User: The target is an HPt (histidine-containing phosphotransfer) domain-containing protein from Phyllobacteriaceae.

Target sequence: MAIEFTNAVNPQLKPEASENALPPIDLEHLARQTMGDPDLRREVLGMFLDQLTSTRAALAVEHGESRGRIAHTLRGAAAGIGAFAVSECAANVERSPDDPALVERLISLIDEVRAFTQAEIAVSDR

Starting nanobody, numbered sequentially along the chain: QVQLVESGGGLVQAGDSLRLSCAASGRTSSIKTAGWFRQALGKEREFVAVILLAFGLTYYTDSVKGRFTISRDNAKNTVYLQMNSLKPEDTAVYYCARSTSGLIKKLVPPSEYDYWGQGTQVTVSS

This is the structural model for those sequences.
């Protein structure tokens, strides 16, 4: 009955930025890295989507040093694209590859960025 | 002018690993991609792997996925091919190549590459 007021209790304690949070990919960064070239942008996003998918699968079955190498590769690609939360979490997994909380967080961030990337590719195809 | 020098080839047994290196020198500022190709005796040069240098994004031919890893060290202008679980059918001369194009999915044909190394022999015995 009072659930609606509970959800709105602290609207002013939230950041001044929108509650939809910063995008999983910094699109201004991506635009600079692709030099405004829409064909390169589309290519880069498509390849990143494929890498996110294969990396997610690999993280579930690989452990130890192998998982660390997988995270290292994702860290570099994510930083180049502008997926900085993914890059930072991948760096944490690289340093502690058998920490299940870090791996679970990385997988969650991968899923968020995959959904965002798919949406960006769909918009670009129009 | 860009010069590419491969190293790291050799004779190994099935199941072994090798790491190939390809150092680039000269005017490299316009180069966006690096690739590895291989040519077995009596066959045409075939695509193995490609990397988008600024982003670390990669694409592989199906027969090497999961066994080979392309990587780069941009500070050294060097690209690597880590080859694990080698098989006799991997025997070939391996060539590194560089392209000014960033359209990585269009960079499977050898004709899309601007600069080539001299090749390094990899021989995998049973």
């Amino acid at each position: 009955m009072a659930i609606e007021f509970t959800n709105a209790v602290n609207p002013q304690l939230k950041p001044e930025a929108s509650e939809n949070a910063l995008p999983p990919i910094d699109l201004e960064h991506l635009a600079r890295q692709t030099m405004g070239d829409p064909d390169l942008r589309r290519e880069v996003l498509g390849m990143f989507l494929d890498q996110l998918t294969s990396t997610r699968a690999a993280l579930a079955v690989e452990h130890g040093e192998s998982r660390g190498r997988i995270a290292h590769t994702l860290r570099g690609a994510a930083a180049g694209i502008g997926a900085f939360a993914v890059s930072e979490c991948a760096a944490n997994v690289e340093r502690s590859p058998d920490d299940p909380a870090l791996v679970e967080r990385l997988i969650s961030l991968i899923d968020e960025v995959r959904a965002f990337t798919q949406a960006e590719i769909a918009v670009s195809d129009r | 002018q860009v010069q590419l020098v491969e190293s790291g080839g050799g004779l190994v047994q099935a199941g072994d690993s090798l790491r190939l290196s390809c150092a680039a020198s000269g005017r490299t500022s316009s180069i966006k991609t690096a690739g590895w190709f291989r040519q077995a005796l009596g066959k045409e040069r075939e695509f193995v792997a490609v990397i988008l240098l600024a982003f670390g994004l990669t694409y592989y031919t199906d027969s090497v996925k999961g066994r080979f890893t392309i990587s780069r060290d941009n500070a050294k202008n060097t690209v690597y091919l880590q080859m694990n679980s080698l098989k006799p059918e991997d025997t070939a001369v391996y060539y590194c190549a560089r392209s000014t194009s960033g359209l990585i999915k269009k960079l499977v044909p050898p004709s899309e590459y601007d600069y080539w190394g001299q090749g390094t022999q990899v021989t995998v015995s049973s």

Expert: Every structure here, and every gain, loss or tie, is a computational estimate rather than a measurement.

User: The first step makes F55H and I104N in the binder. F55, in CDR2, packs against target Q33, T34, V44, G80 and I81. I104, in CDR3, lies against target E43 and M47, and its backbone hydrogen-bonds to E43. What happens?

Expert: The variant scores below the start, which remains the working design. No reliable pose emerges. Both substitutions make a greasy side chain polar, which probably weakens packing, but their effects can't be separated.

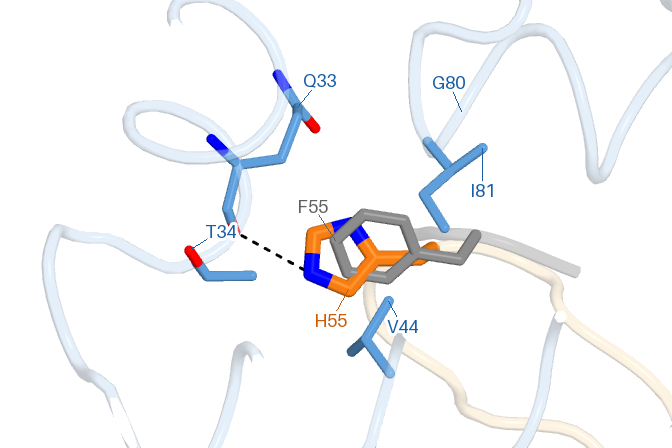
F55H beside target Q33, T34, V44, G80 and I81, with the old side chain gray, the new one orange and target residues blue. Only one of the repeated predictions is pictured each time, with dashes for its possible hydrogen bonds; the description keeps to bonds found in a majority of the models.

User: What about K105R in CDR3? The lysine forms a salt bridge with target D50 and a backbone hydrogen bond to E43.

Expert: It is superior by the score and becomes the working design. Arginine keeps those interactions and adds a salt bridge to E43, so its broad charged tip seems suited to spanning the acidic pair. Binder K32 also meets target M35, while binder L57 and I104 lose some packing.

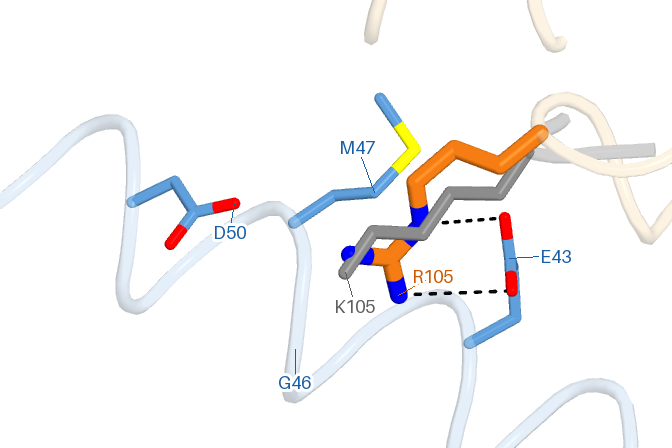
K105R with target E43, M47 and D50.

User: Next come A54M and L57Y in CDR2. A54 has no consistent contact, and L57 rests on target V44 and M47.

Expert: The pair scores above the working design, and both are carried forward. Y57 packs on M47 and hydrogen-bonds to target Q51, while M54 grazes Q33 and G80. Binder K32 gains a salt bridge to target D37 and F55 reaches L30, though I104 and R105 lose their backbone bonds to E43. Tyrosine plausibly suits a greasy surface with a polar rim, but neither substitution is tested alone.

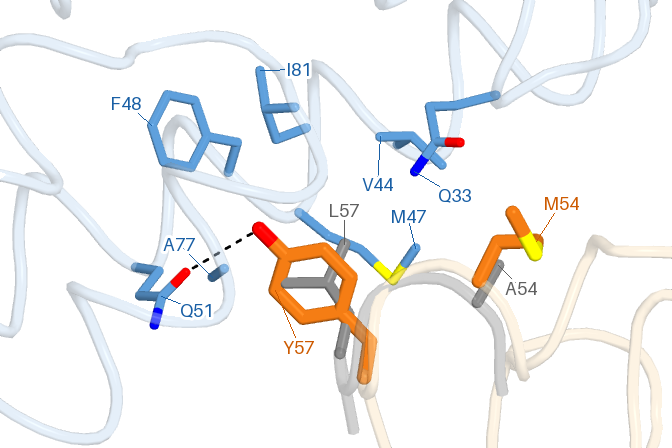
L57Y and A54M with target Q33, V44, M47, F48 and Q51.

User: And F55I with R105M? F55 sits among target L30, Q33, T34, V44, G80 and I81, while R105 now only brushes E43, M47 and D50.

Expert: This scores far below the working design, with no dependable pose. Losing the flat ring, the positive charge or both could be responsible.

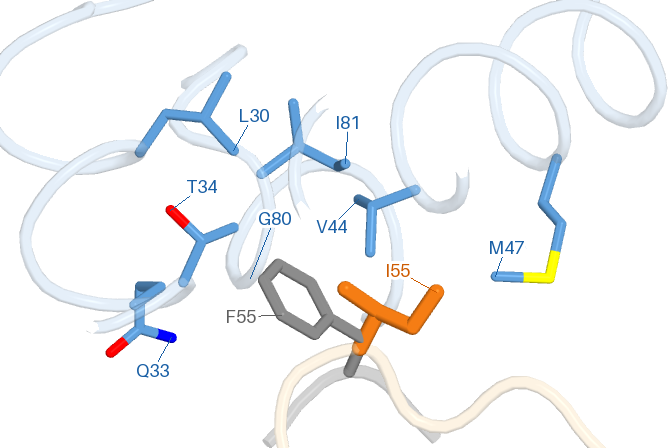
F55I, overlaid on the earlier pose, with target L30, Q33, T34, V44 and I81.

User: Suppose Y57Q joins R105I. Y57 touches target M47 and Q51, and R105 lies loosely by E43, M47 and D50.

Expert: By the score, that is greatly inferior, and the binder can't be placed with confidence. Glutamine can hydrogen-bond but has no ring to cover M47, and isoleucine offers the acidic residues no charge. Either might matter.

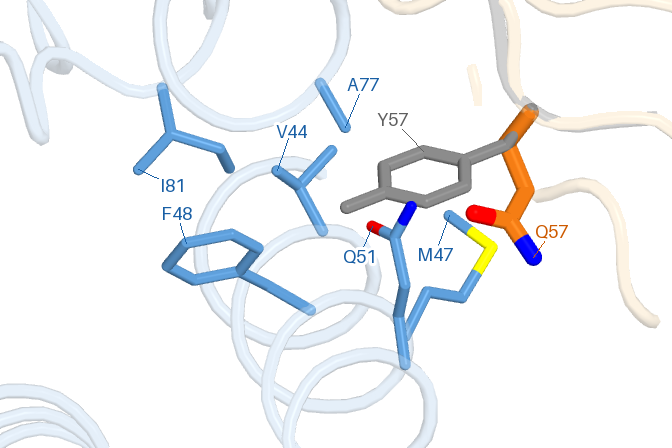
Y57Q, overlaid on the earlier pose, with target M47, F48 and Q51.

User: What does S111D do? This CDR3 serine has no lasting contact with the target.

Expert: It scores about level, so the working design is unchanged. The aspartate also stays clear of the target, which may explain the tie, although binder K32 loses its salt bridge to D37.

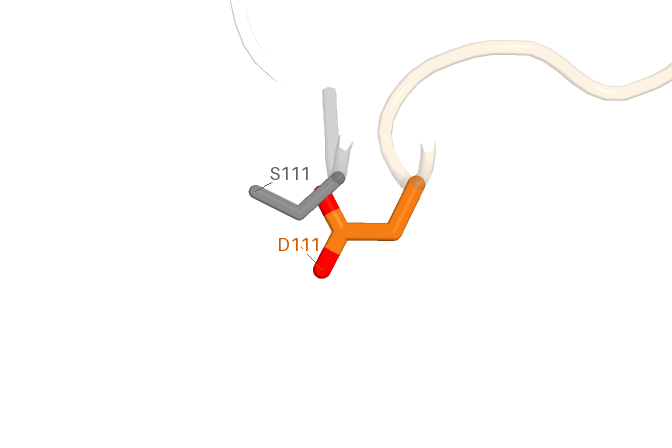
S111D, with no target residue close enough to draw.

User: Now F55Y and Y57W. F55 occupies the patch around target V44 and I81, and Y57 contacts M47 and Q51.

Expert: Together they score far below the working design and yield no trustworthy pose. An added hydroxyl may crowd the patch at 55, or tryptophan may be too bulky at 57. Simply staying aromatic is not enough.

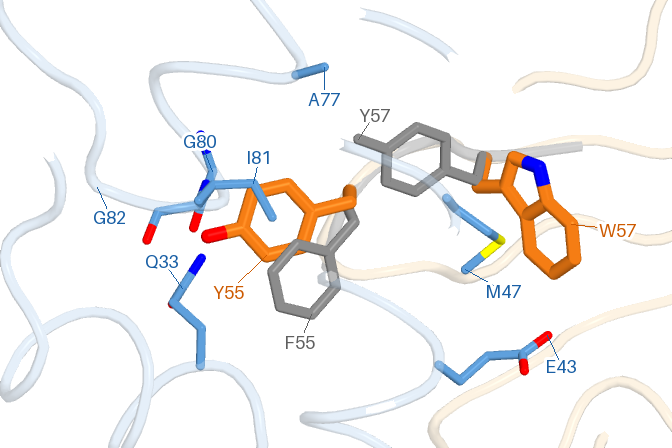
F55Y and Y57W, overlaid on the earlier pose, with target Q33, M47, G80 and I81.

User: How does L103V fare? This CDR3 leucine leans on target D39 and E43.

Expert: The score makes it inferior, so leucine stays. Valine only skims those residues, probably because it is too short. New packing of binder K32 on D37 and binder L52 on M47 doesn't compensate.

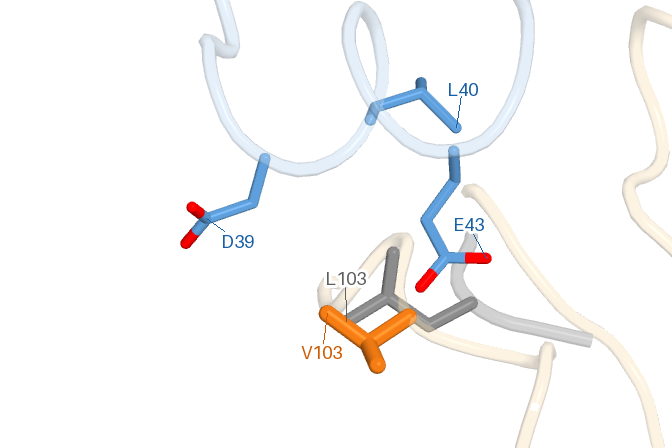
L103V with target D39, L40 and E43.

User: And M54D, where the methionine lightly touches target Q33 and G80?

Expert: That scores below the working design. Aspartate makes the same faint contacts, and binder L103 gains packing on L40, but F55 slips from L30 and T34, and the K32 salt bridge to D37 disappears. A negative charge here may unsettle the neighbouring F55.

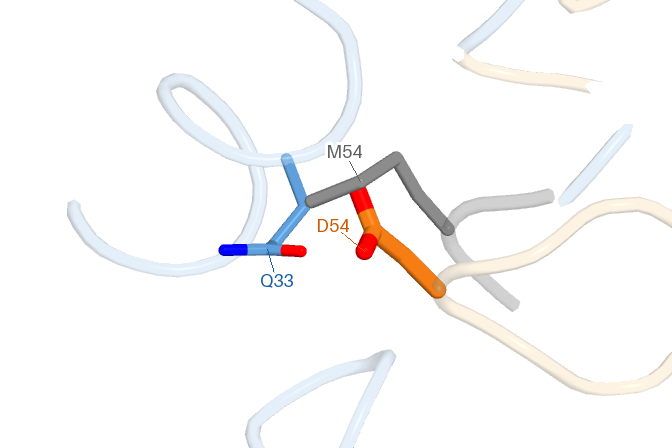
M54D with target Q33.

User: The next step combines L52Y in CDR2 with G102N in CDR3. L52 packs against target L40, which G102 just grazes.

Expert: The result is far inferior by the score, and its pose is uncertain. Both substitutions add bulk near L40, so crowding is a reasonable guess.

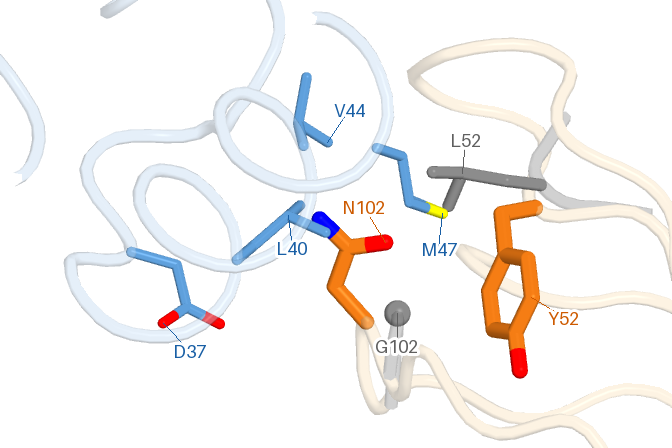
G102N and L52Y, overlaid on the earlier pose, with target D37, L40, V44 and M47.

User: What about L52V with S111D? Again, L52 rests on target L40, and S111 has no regular partner.

Expert: This one scores above the working design and replaces it. The pose shifts, and V52 lightly touches L40, V44 and M47. Binder I104 packs on L40 and regains its backbone bond to E43, while K32 packs on D37. D111 still makes no steady contact and was neutral alone, so valine is the likelier cause, perhaps by making room for CDR3 to settle.

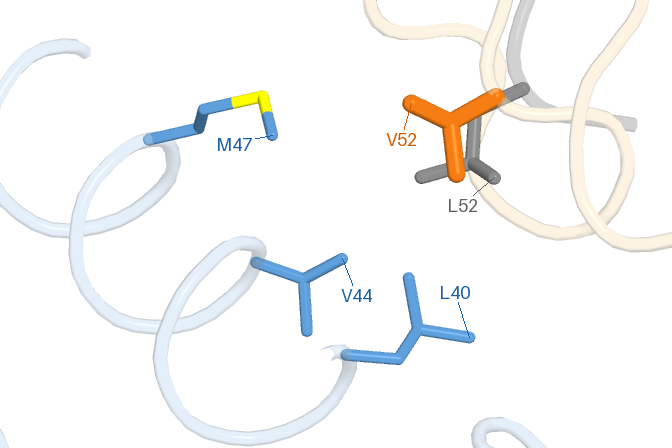
L52V with target L40, V44 and M47.

User: Then F55W with Y57V? F55 holds its patch around target V44 and I81. Y57 now packs on M47 and F48 and hydrogen-bonds to Q51.

Expert: They score far below the working design, without a credible pose. Tryptophan may overfill its site while valine underfills the other.

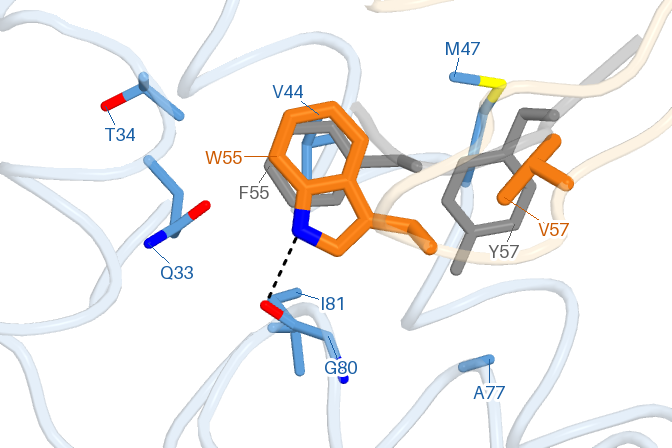
F55W and Y57V with target Q33, T34, V44, M47 and I81.

User: And Y57V alone, replacing the tyrosine that touches target M47, F48 and Q51?

Expert: It is greatly inferior by the score, again with no reliable pose. This substitution suffices for a large drop, so the previous step says little about tryptophan. Valine probably lacks the reach of tyrosine or the original leucine, and its side chain cannot hydrogen-bond to Q51.

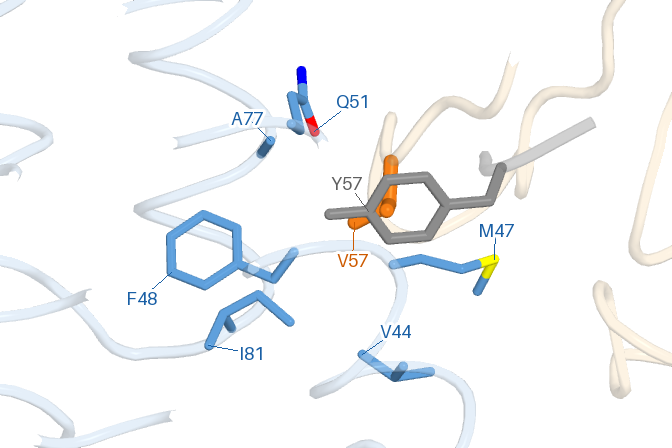
Y57V with target M47, F48 and Q51.

User: What happens with I31T in CDR1 and T100S in CDR3? I31 brushes target M35, and T100 brushes D37.

Expert: The variant scores far below the working design, and no pose is convincing. Such light contacts don't explain the drop. These residues may help shape the loops.

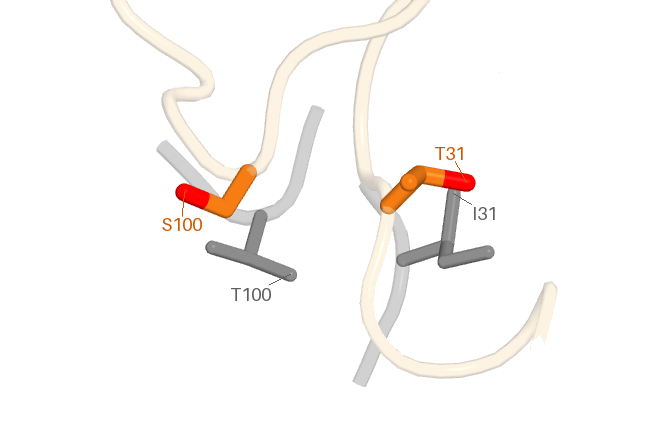
I31T and T100S, with no target residue close enough to draw.

User: Consider V52F and M54Y. V52 skims target L40, V44 and M47, and M54 skims Q33 and M35.

Expert: By the score, the pair is far inferior. The binder adopts a different pose, with F52 against L40. Y54 packs on Q33 and G80 and hydrogen-bonds to target H29 and the G80 backbone. The larger rings may force a poorer overall fit despite these new contacts.

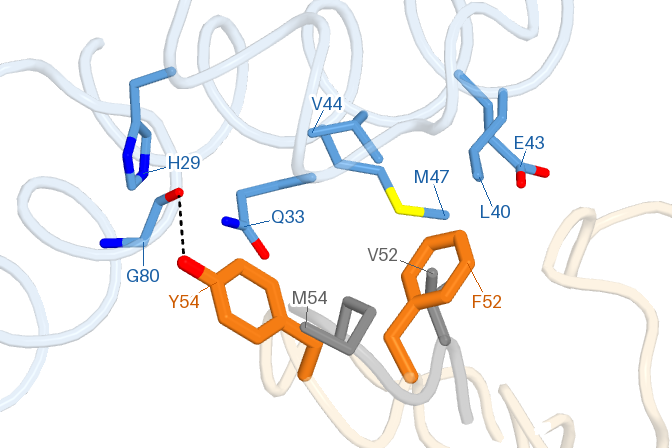
M54Y and V52F with target H29, Q33, L40 and G80.

User: What about G102D? The glycine's backbone now hydrogen-bonds to the backbone of target L40.

Expert: It scores far below the working design and has no dependable pose. So close an approach probably leaves little room for a side chain, consistent with the earlier variant containing G102N. Nearby target D37 and D39 may also repel aspartate.

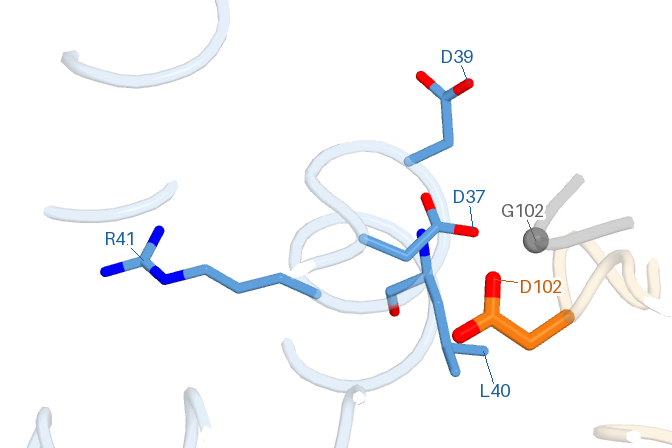
G102D, overlaid on the earlier pose, with target D37, D39, L40 and R41.

User: Which design is best overall, and what does this target want?

Expert: The best carries L52V, A54M, L57Y, K105R and S111D. It scores far above the start and has a confidently predicted interface.

Final sequence: QVQLVESGGGLVQAGDSLRLSCAASGRTSSIKTAGWFRQALGKEREFVAVIVLMFGYTYYTDSVKGRFTISRDNAKNTVYLQMNSLKPEDTAVYYCARSTSGLIRKLVPPDEYDYWGQGTQVTVSS

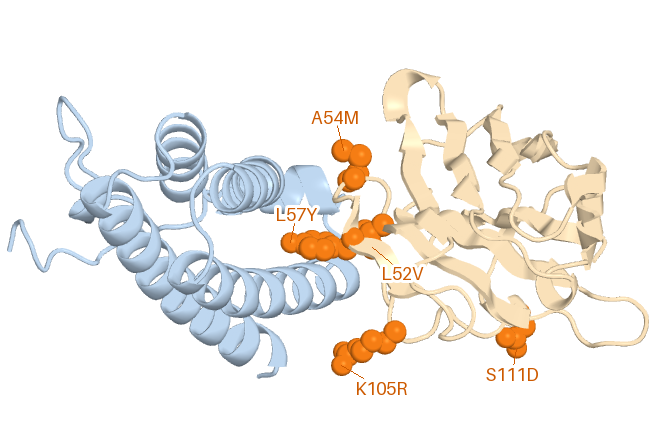
The final complex, with the target pale blue, the binder pale orange and side chains that differ from the start as orange spheres.

In CDR2, the predictions favor phenylalanine at 55, against target L30, Q33, T34, V44, G80 and I81, although its replacements were only tried in pairs. They favor tyrosine at 57, covering M47 and F48 while hydrogen-bonding to Q51, and a modest hydrophobic side chain at 52.

In CDR3, they favor glycine at 102 for the backbone bond to target L40, leucine at 103 against D39, and isoleucine at 104 across L40, E43 and M47. Positive charges meet the target's acidic residues, with binder R105 at E43 and CDR1's K32 at D37.

The predictions argue against shortening 57 or 103 to valine and against aspartate at 54 or 102. Less certainly, since the evidence comes from paired substitutions, they discourage rings at 52, losing the charge at 105, and trimming 31 and 100 together.